# Interface edits in a minibinder against a YopX family protein

The target is a YopX family protein from the Bacillus cereus group.

Target sequence: MIRLKFRAYDSLENKMYEVTEISFERGQIGVLFRGHLKNYFDFDEVLLLQFTGWADKHNNEIYEKDILMKKEEKYIVDYDFNCNGYICTSTSHNKSYHLNDLIKSGYVVEGSSLLTK

Starting binder sequence: GPQTFDDLVEGMVESDDPEVKREYLLAIVDFLKRNGITDYDEAEEKIVAEMKAAGRPEQIGGMRKELREIYEKRRERRRRRRR

This is the structural model for those sequences.
């Protein structure tokens, strides 16, 4: 399983990109748009969002800041350093669960919480 | 996919979708930045010259509007993020 996969969020353009390159030497992040257009950002121009290593029951890969949804219940995926793992926090209630528990309960990716406004 | 400055400008002028055109323009700005061109007037001059060479001078006005917006957004973000 490839665990080093990222998306890059550009808040100025409200756009999400798949990351194809991270260059520490150049201080740059390479992305592809629509599968073919290469673009580059400096590290401070985008928010990197890591693949969690997990997928929902439809094989949609789950990334940081994704919304997991079942019926009308929504949770946002974040890494929690206190728990050393991915924790999902409700958008409407003061509830949090481990990512694996929501996957087992049938929650699926609806999209990124960064793009829903 | 386009990797040269000329290819990026060609992709921009040949695209019908304004959103795709803007994405090409963002890639052009990044390409110029990586090649040491960060000044708006210098970037505009190079893009305009290539658009004329590509036979699409009628698109220059729209490109200038988008380019100015891109540079202003990035300038304002830098001001807000400075310590």
């Amino acid at each position: 399983m490839i665990r080093l996969k990222f998306r890059a969020y550009d808040s100025l353009e409200n756009k999400m990109y798949e990351v194809t390159e991270i260059s520490f030497e150049r201080g740059q992040i390479g992305v592809l748009f629509r599968g073919h257009l290469k673009n580059y950002f400096d590290f401070d121009e985008v928010l990197l969002l890591q693949f969690t290593g997990w997928a929902d029951k439809h094989n949609n890969e789950i990334y940081e800041k994704d919304i997991l949804m079942k019926k009308e219940e929504k949770y946002i995926v974040d890494y929690d350093f206190n728990c050393n793992g991915y924790i999902c926090t409700s958008t409407s209630h003061n509830k949090s669960y481990h990512l694996n528990d929501l996957i087992k309960s049938g929650y699926v990716v609806e999209g990124s919480s960064l793009l829903t406004k | 996919g386009p990797q040269t400055f000329d290819d990026l400008v060609e992709g921009m002028v040949e695209s019908d979708d304004p959103e795709v055109k803007r994405e090409y323009l963002l890639a052009i700005v990044d390409f110029l930045k990586r090649n040491g061109i960060t000044d708006y007037d210098e970037a505009e001059e190079k893009i305009v010259a290539e658009m004329k060479a590509a036979g699409r001078p009628e698109q220059i006005g729209g490109m200038r509007k988008e380019l100015r917006e891109i540079y202003e957004k990035r300038r304002e973000r830098r001001r807000r993020r400075r310590r």

All structures are computed, and every statement about binding is inferred from them rather than measured.

## 1. Q3R, E23N

With Q3R and E23N, predicted binding is much weaker than for the starting design, which remains the baseline. Binder loop residue Q3 originally rests against target K38, while E23, in helix 2, forms salt bridges with target K15 and R34 and lies against F33. The mutant cannot be placed reliably. Losing the acid that faces these basic residues is a plausible cause, although the edits are not separated.

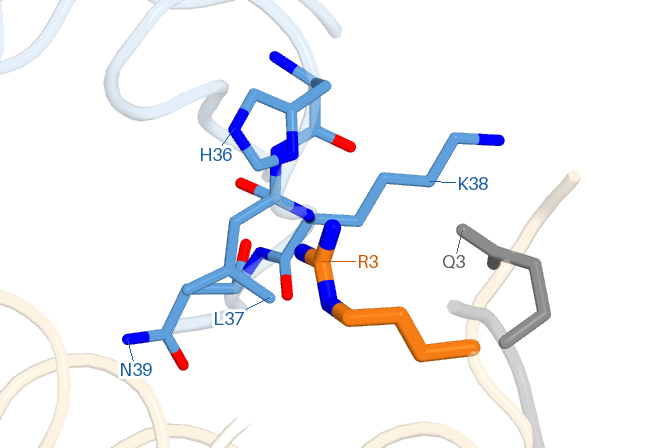
Q3R overlaid on the baseline pose, with the old side chain gray, the new one orange and target H36, L37, K38 and N39 blue. Here and below, any dashes link polar atoms that lie close in one sampled model; the description keeps to bonds found in a majority of the models.

## 2. P2A, Q3W, Y24F

The P2A, Q3W and Y24F mutant ranks lower than the baseline. Binder W3 trades the contact with target K38 for packing against H36 and L37 and a hydrogen bond to the H36 backbone. Binder F24 meets target L37 as the tyrosine did, position 2 stays uninvolved, and binder R81 gains a hydrogen bond to the target D44 backbone. These contacts do not readily explain the decline.

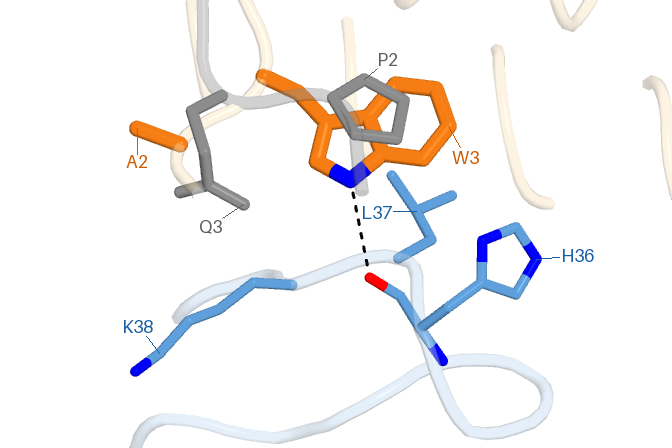
Q3W and P2A, shown with target H36, L37 and K38.

## 3. K33F, R74D

Together, K33F and R74D are predicted to be deleterious. In the baseline, binder K33 pairs with target D42 and E45, and binder R74, in helix 4, only grazes target L12. No dependable pose emerges for the mutant. Both edits remove positive charge and one adds an acid, which probably suits this acidic part of the target poorly.

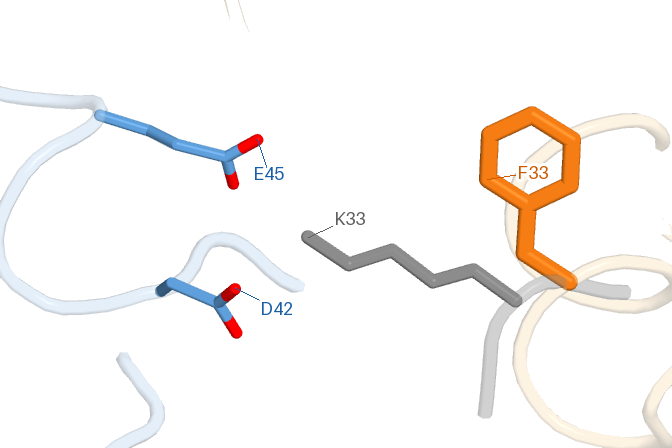
K33F, shown with target D42 and E45.

## 4. E19D, A27I

With E19D and A27I, the modelled interface improves greatly, and this mutant becomes the baseline. Binder A27, in helix 2, reaches only target L37, whereas isoleucine spans F33, L37 and N39. Binder L26 also gains contact with target F33, and binder R81 hydrogen-bonds to the target D44 backbone. Shortening binder E19 removes its salt bridge to target K15. Fuller coverage of a largely hydrophobic patch is therefore the likelier source of the gain, though neither edit is tested alone.

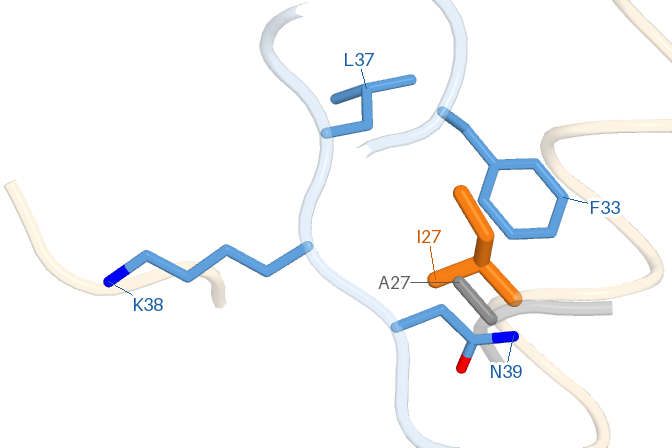
A27I, shown with target F33, L37, K38 and N39.

## 5. E23P, R74S, R77K

Combining E23P, R74S and R77K makes predicted binding much weaker. In the baseline, binder R77 lies against target L12 and E45, engaging the latter through both a salt bridge and a backbone hydrogen bond. The mutant docks differently, with P23 against target F24, K77 paired with target D44, and S74 lacking a stable partner. Proline removes the charge facing target K15 and R34 and may also distort helix 2.

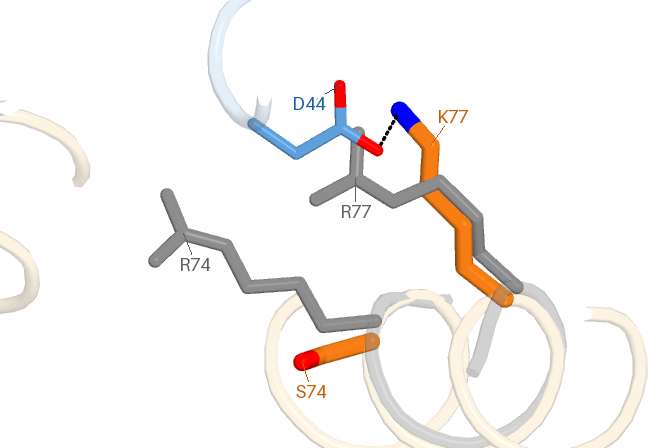
R77K and R74S with target D44, the baseline binder superposed on the new pose.

## 6. E23L, R77Y

The E23L and R77Y mutant ranks far lower. The salt bridges at both positions disappear and the binder relocates. Its L23 meets target I22, while its Y77 contacts target G27 and F43 and hydrogen-bonds to the backbone of target F24 and G27. The move suggests that the original charges help set the binder's orientation.

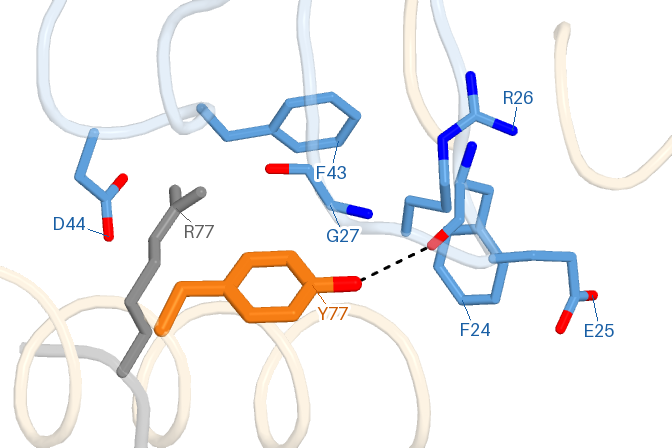
R77Y with target F24, G27, F43 and neighbors, the baseline binder superposed on the new pose.

## 7. L26H, D30E, K73V

With L26H, D30E and K73V, the modelled interface deteriorates sharply. The baseline sets L26 against target E13 and F33, with hydrogen bonds from D30 to target N39 and from K73 to the target L12 backbone. In the mutant's altered pose, H26 meets target F24, E30 lies against target F43 and L48, and V73 makes no lasting contact. Valine cannot replace lysine's side-chain hydrogen bond, but any of the edits could drive the rearrangement.

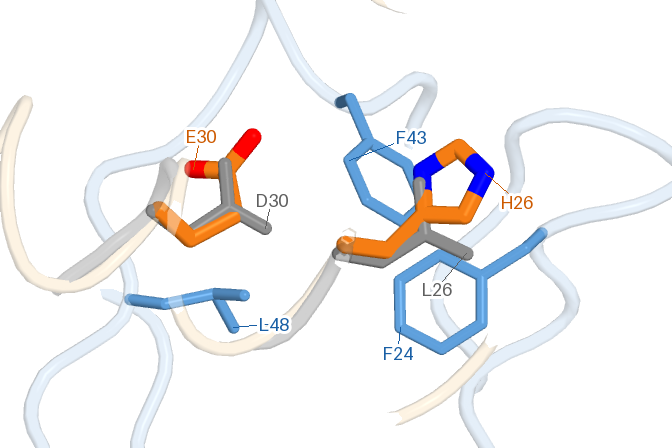
D30E and L26H with target F24, F43 and L48, the baseline binder superposed on the new pose.

## 8. R22N, E23W

The pair R22N and E23W is predicted to be strongly deleterious. Binder position 22 loses its salt bridge to target E13. The pose changes, and binder W23 settles against target L4 and F24, hydrogen-bonding to the I22 backbone. Neutral side chains apparently fail to replace the adjacent opposite charges that complement target E13, K15 and R34.

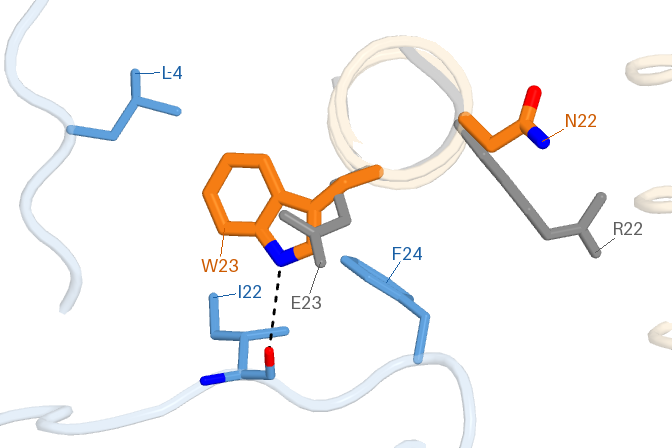
E23W and R22N with target L4, I22 and F24, the baseline binder superposed on the new pose.

## 9. L26S, D30N, R77T

After L26S, D30N and R77T, predicted binding is far weaker. Binder N30 keeps the hydrogen bond to target N39 and adds one to the Y40 backbone. However, binder S26 leaves target F33 and only brushes E13, while binder T77 gives up target E45 and scarcely reaches L12. The small polar side chains at 26 and 77 seem too short to preserve the packing.

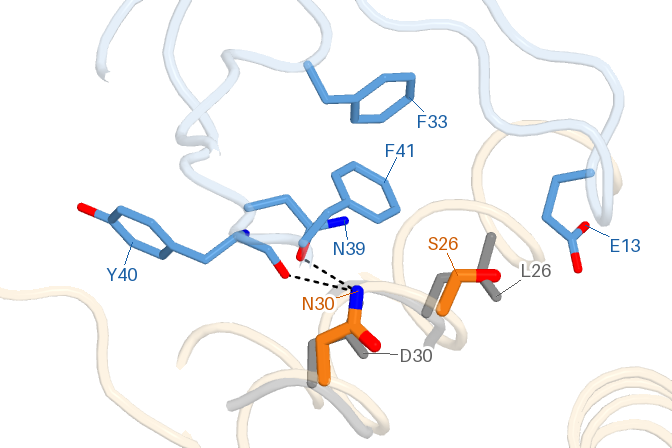
D30N and L26S, shown with target E13, F33, N39, Y40 and F41.

## 10. L26R, I27V, R34L

The mutant carrying L26R, I27V and R34L ranks far below the baseline. Binder R26 hydrogen-bonds to target Y17, but neither it nor V27 covers target F33. Binder L34 loses the arginine's contacts with target N39 and Y40. Elsewhere, binder E23 exchanges target R34 for Y17 and L37, and binder K33 loses its salt bridge to target E45. Reduced hydrophobic packing and disturbed charge pairing may both contribute.

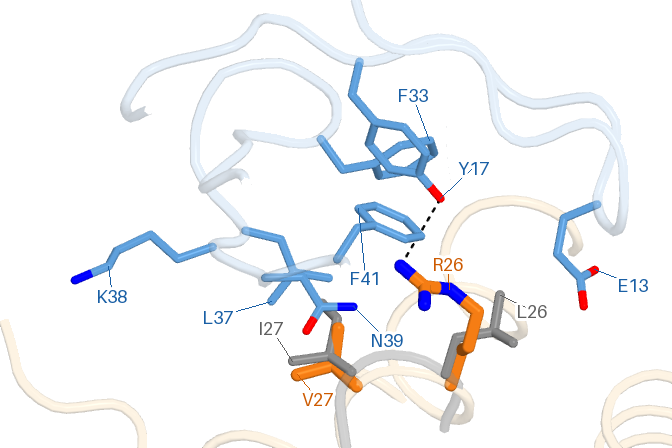
L26R and I27V, shown with target E13, Y17, F33, L37, N39 and neighbors.

## 11. R22K, I27F, R77L

With R22K, I27F and R77L, the modelled interface deteriorates greatly. Binder F27 extends its reach to target Y17 and K38, yet binder L26 loses target F33 and binder E23 loses target R34, possibly because the ring crowds them. Binder K22 and L77 also lack the arginines' salt bridges to target E13 and E45, respectively. Broader contact at one position evidently does not ensure a better design.

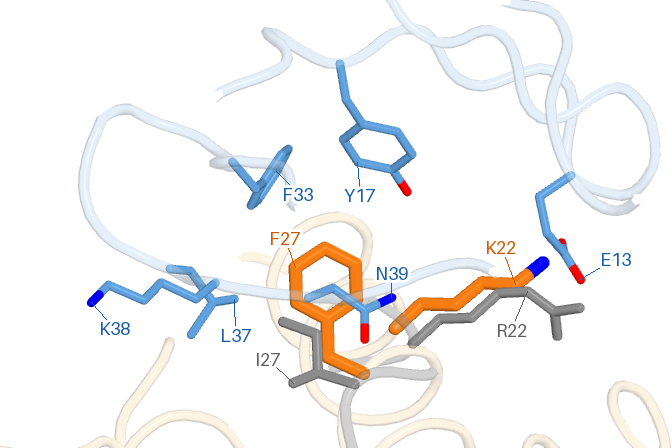
I27F and R22K, shown with target E13, Y17, F33, L37, K38 and N39.

## 12. D30E, R34K

Introducing D30E and R34K weakens predicted binding severely. Binder D30 and R34 both hydrogen-bond to target N39 in the baseline, and the arginine also leans on target Y40. The mutant's placement is uncertain. Since both charges are conserved, side-chain length or hydrogen-bond geometry probably matters here.

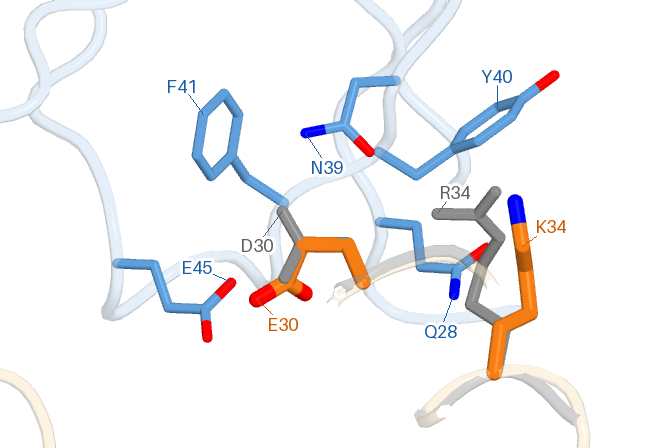
R34K and D30E overlaid on the baseline pose, with target Q28, N39, Y40, F41 and E45.

## 13. Q3Y, K33N

Q3Y with K33N is predicted to be highly deleterious. The edits replace binder Q3, which contacts target L37 and K38, and binder K33, the partner of target D42 and E45. No reliable arrangement is found. As in mutant 3, this is consistent with a need for positive charge at 33, although the loop edit may share responsibility.

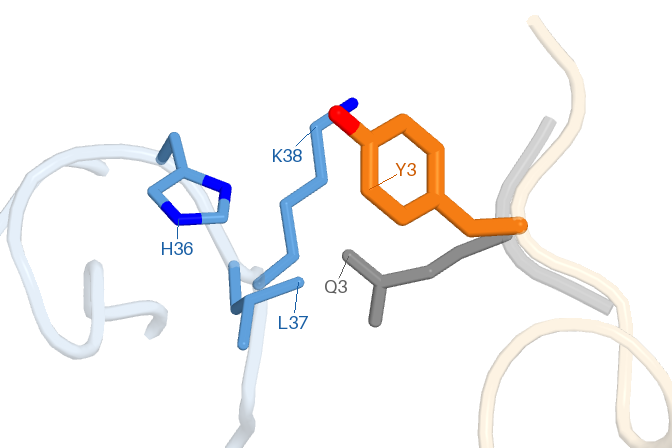
Q3Y overlaid on the baseline pose, with target H36, L37 and K38.

## 14. D7S, E23D, L26V

With D7S, E23D and L26V, predicted binding is stronger, and all three edits enter the baseline. Binder D23 retains the salt bridges to target K15 and R34, and binder V26 still contacts target E13 and F33. Position 7, in helix 1, has no stable target partner before or after. Binder D19 now also pairs with target K15 and R34. The shorter side chains may let helix 2 settle so that both acids engage, outweighing a new approach of like charges between binder D30 and target E45.

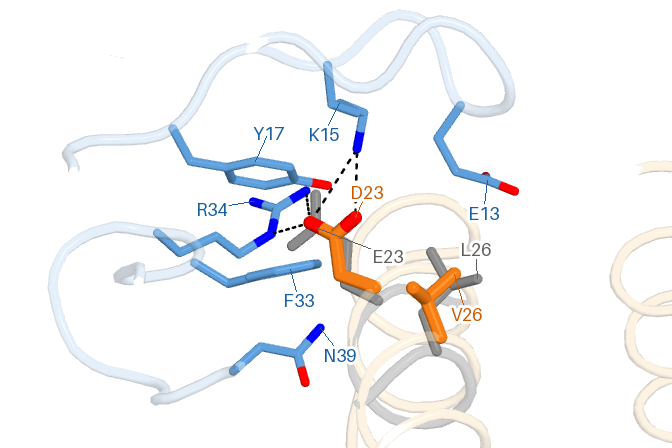
E23D and L26V, shown with target E13, K15, Y17, F33, R34 and N39.

## 15. I27Q, R74E, R81K

The I27Q, R74E and R81K mutant ranks far lower than the new baseline. Before the edits, binder I27 covers target F33, L37 and N39, binder R74 rests on target L12, and binder R81 pairs with target D44. The mutant yields no trustworthy pose. A polar amide on the hydrophobic patch and a charge reversal in basic helix 4 are both plausible liabilities.

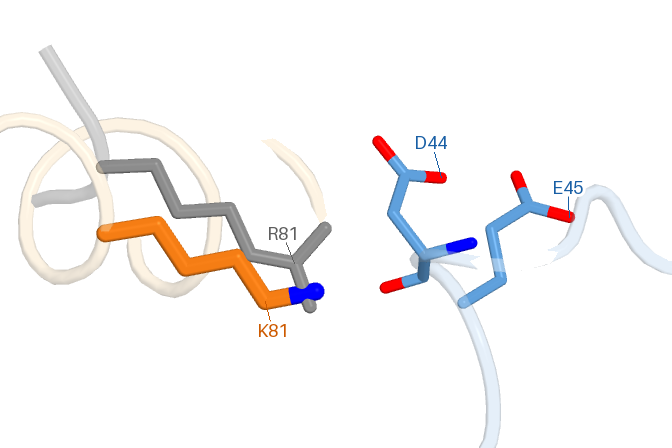
R81K overlaid on the baseline pose, with target D44 and E45.

## 16. V26L, I27V

V26L and I27V together weaken predicted binding. Both positions keep their target partners, but binder D19 loses its salt bridges to target K15 and R34, and binder K73 no longer packs against target L12. The distribution of bulk between positions 26 and 27 may thus tune contacts elsewhere.

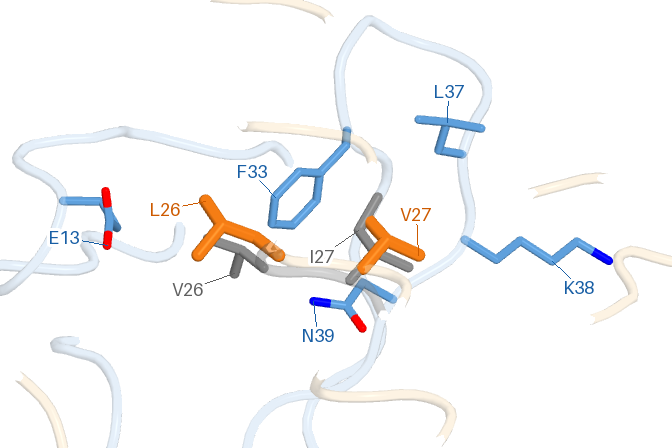
I27V and V26L, shown with target E13, F33, L37, K38 and N39.

## 17. V20K, D23E, R74K

With V20K, D23E and R74K, the modelled interface deteriorates markedly. The binder shifts to another pose, in which none of the edited residues holds a lasting contact. Glutamate at 23 supports the usual pose in earlier baselines, so it is unlikely to be the sole cause. Binder V20 normally lies against target R34, where lysine could introduce repulsion.

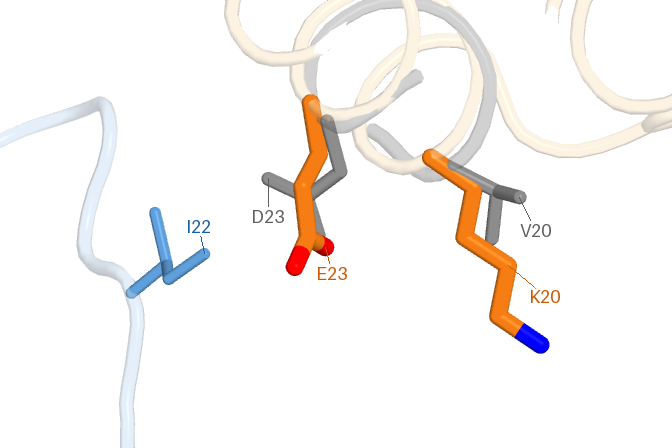
D23E and V20K with target I22, the baseline binder superposed on the new pose.

## 18. R34M, R81M

R34M and R81M are predicted to be roughly neutral and are not carried forward. Binder M34 stays against target Y40 without the hydrogen bond to N39. Binder M81 stays against target D44 without the salt bridge or backbone hydrogen bond. A long, flexible side chain that preserves packing appears sufficient at these positions.

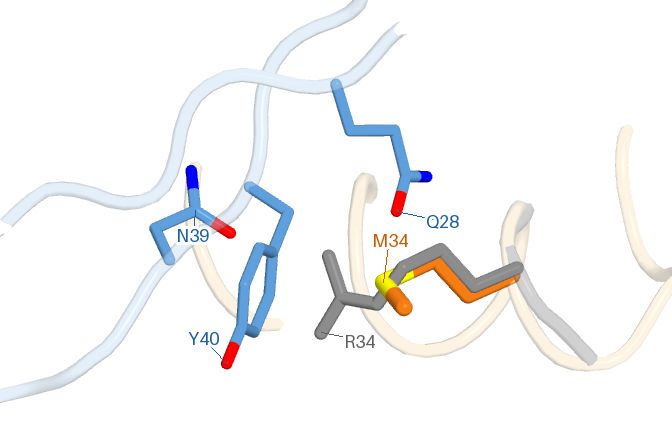
R34M, shown with target Q28, N39 and Y40.

## 19. R22V, I27L, I70K

The R22V, I27L and I70K mutant ranks lower. Binder V22 loses the salt bridge to target E13, which pairs instead with binder K70 and R74, and binder R77 gains one with target D10. Binder L27 keeps the isoleucine's partners, but binder D19 disengages from target K15 and R34, as in mutant 16. New charge pairs on helix 4 seem not to compensate for the changes along helix 2.

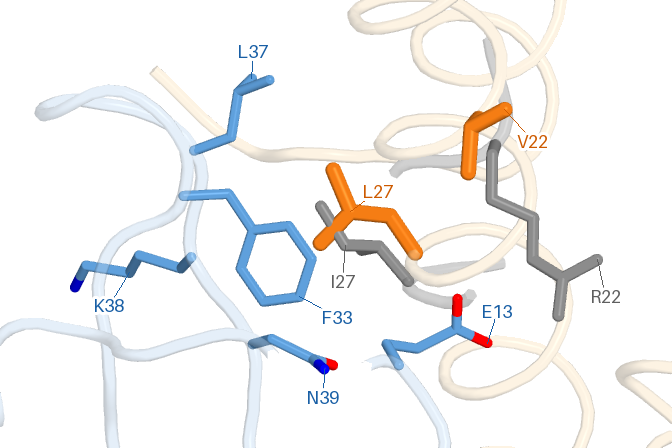
I27L and R22V, shown with target E13, F33, L37, K38 and N39.

## Final design and target preferences

The best design is mutant 14, which carries D7S, E19D, E23D, L26V and A27I. It ranks far above the starting design, and its interface is predicted with confidence.

Final binder sequence: GPQTFDSLVEGMVESDDPDVKRDYLVIIVDFLKRNGITDYDEAEEKIVAEMKAAGRPEQIGGMRKELREIYEKRRERRRRRRR

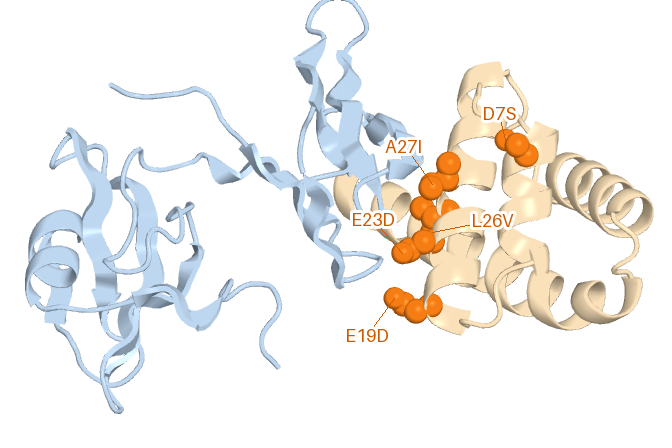
The final complex, with the target pale blue, the binder pale orange and side chains that differ from the start as orange spheres.

The predictions favor compact hydrophobic packing from helix 2, flanked by complementary charges. Because edits always come in groups, preferences at single positions are inferences. Isoleucine at 27 covers target F33, L37 and N39 and fares best beside valine at 26. Aspartates at 19 and 23 face target K15 and R34, with an uncharged valine at 20. Binder R22 complements target E13, binder K33 complements target D42 and E45, and binder D30 hydrogen-bonds to target N39.

Outside helix 2, the models favor keeping glutamine at 3 against target K38, and the long basic side chains at 73, 74 and 77 around target L12, with R77 also reaching target E45. Binder positions 34 and 81 tolerate methionine.

Designs rank lower when they remove the charge at 22, 23, 33 or 77, put polar residues at 26 or 27, place an aromatic ring at 3 or 27, lengthen D30 or introduce lysine at 20. Added contacts are no guarantee of stronger predicted binding, particularly when the existing charge pairs are lost.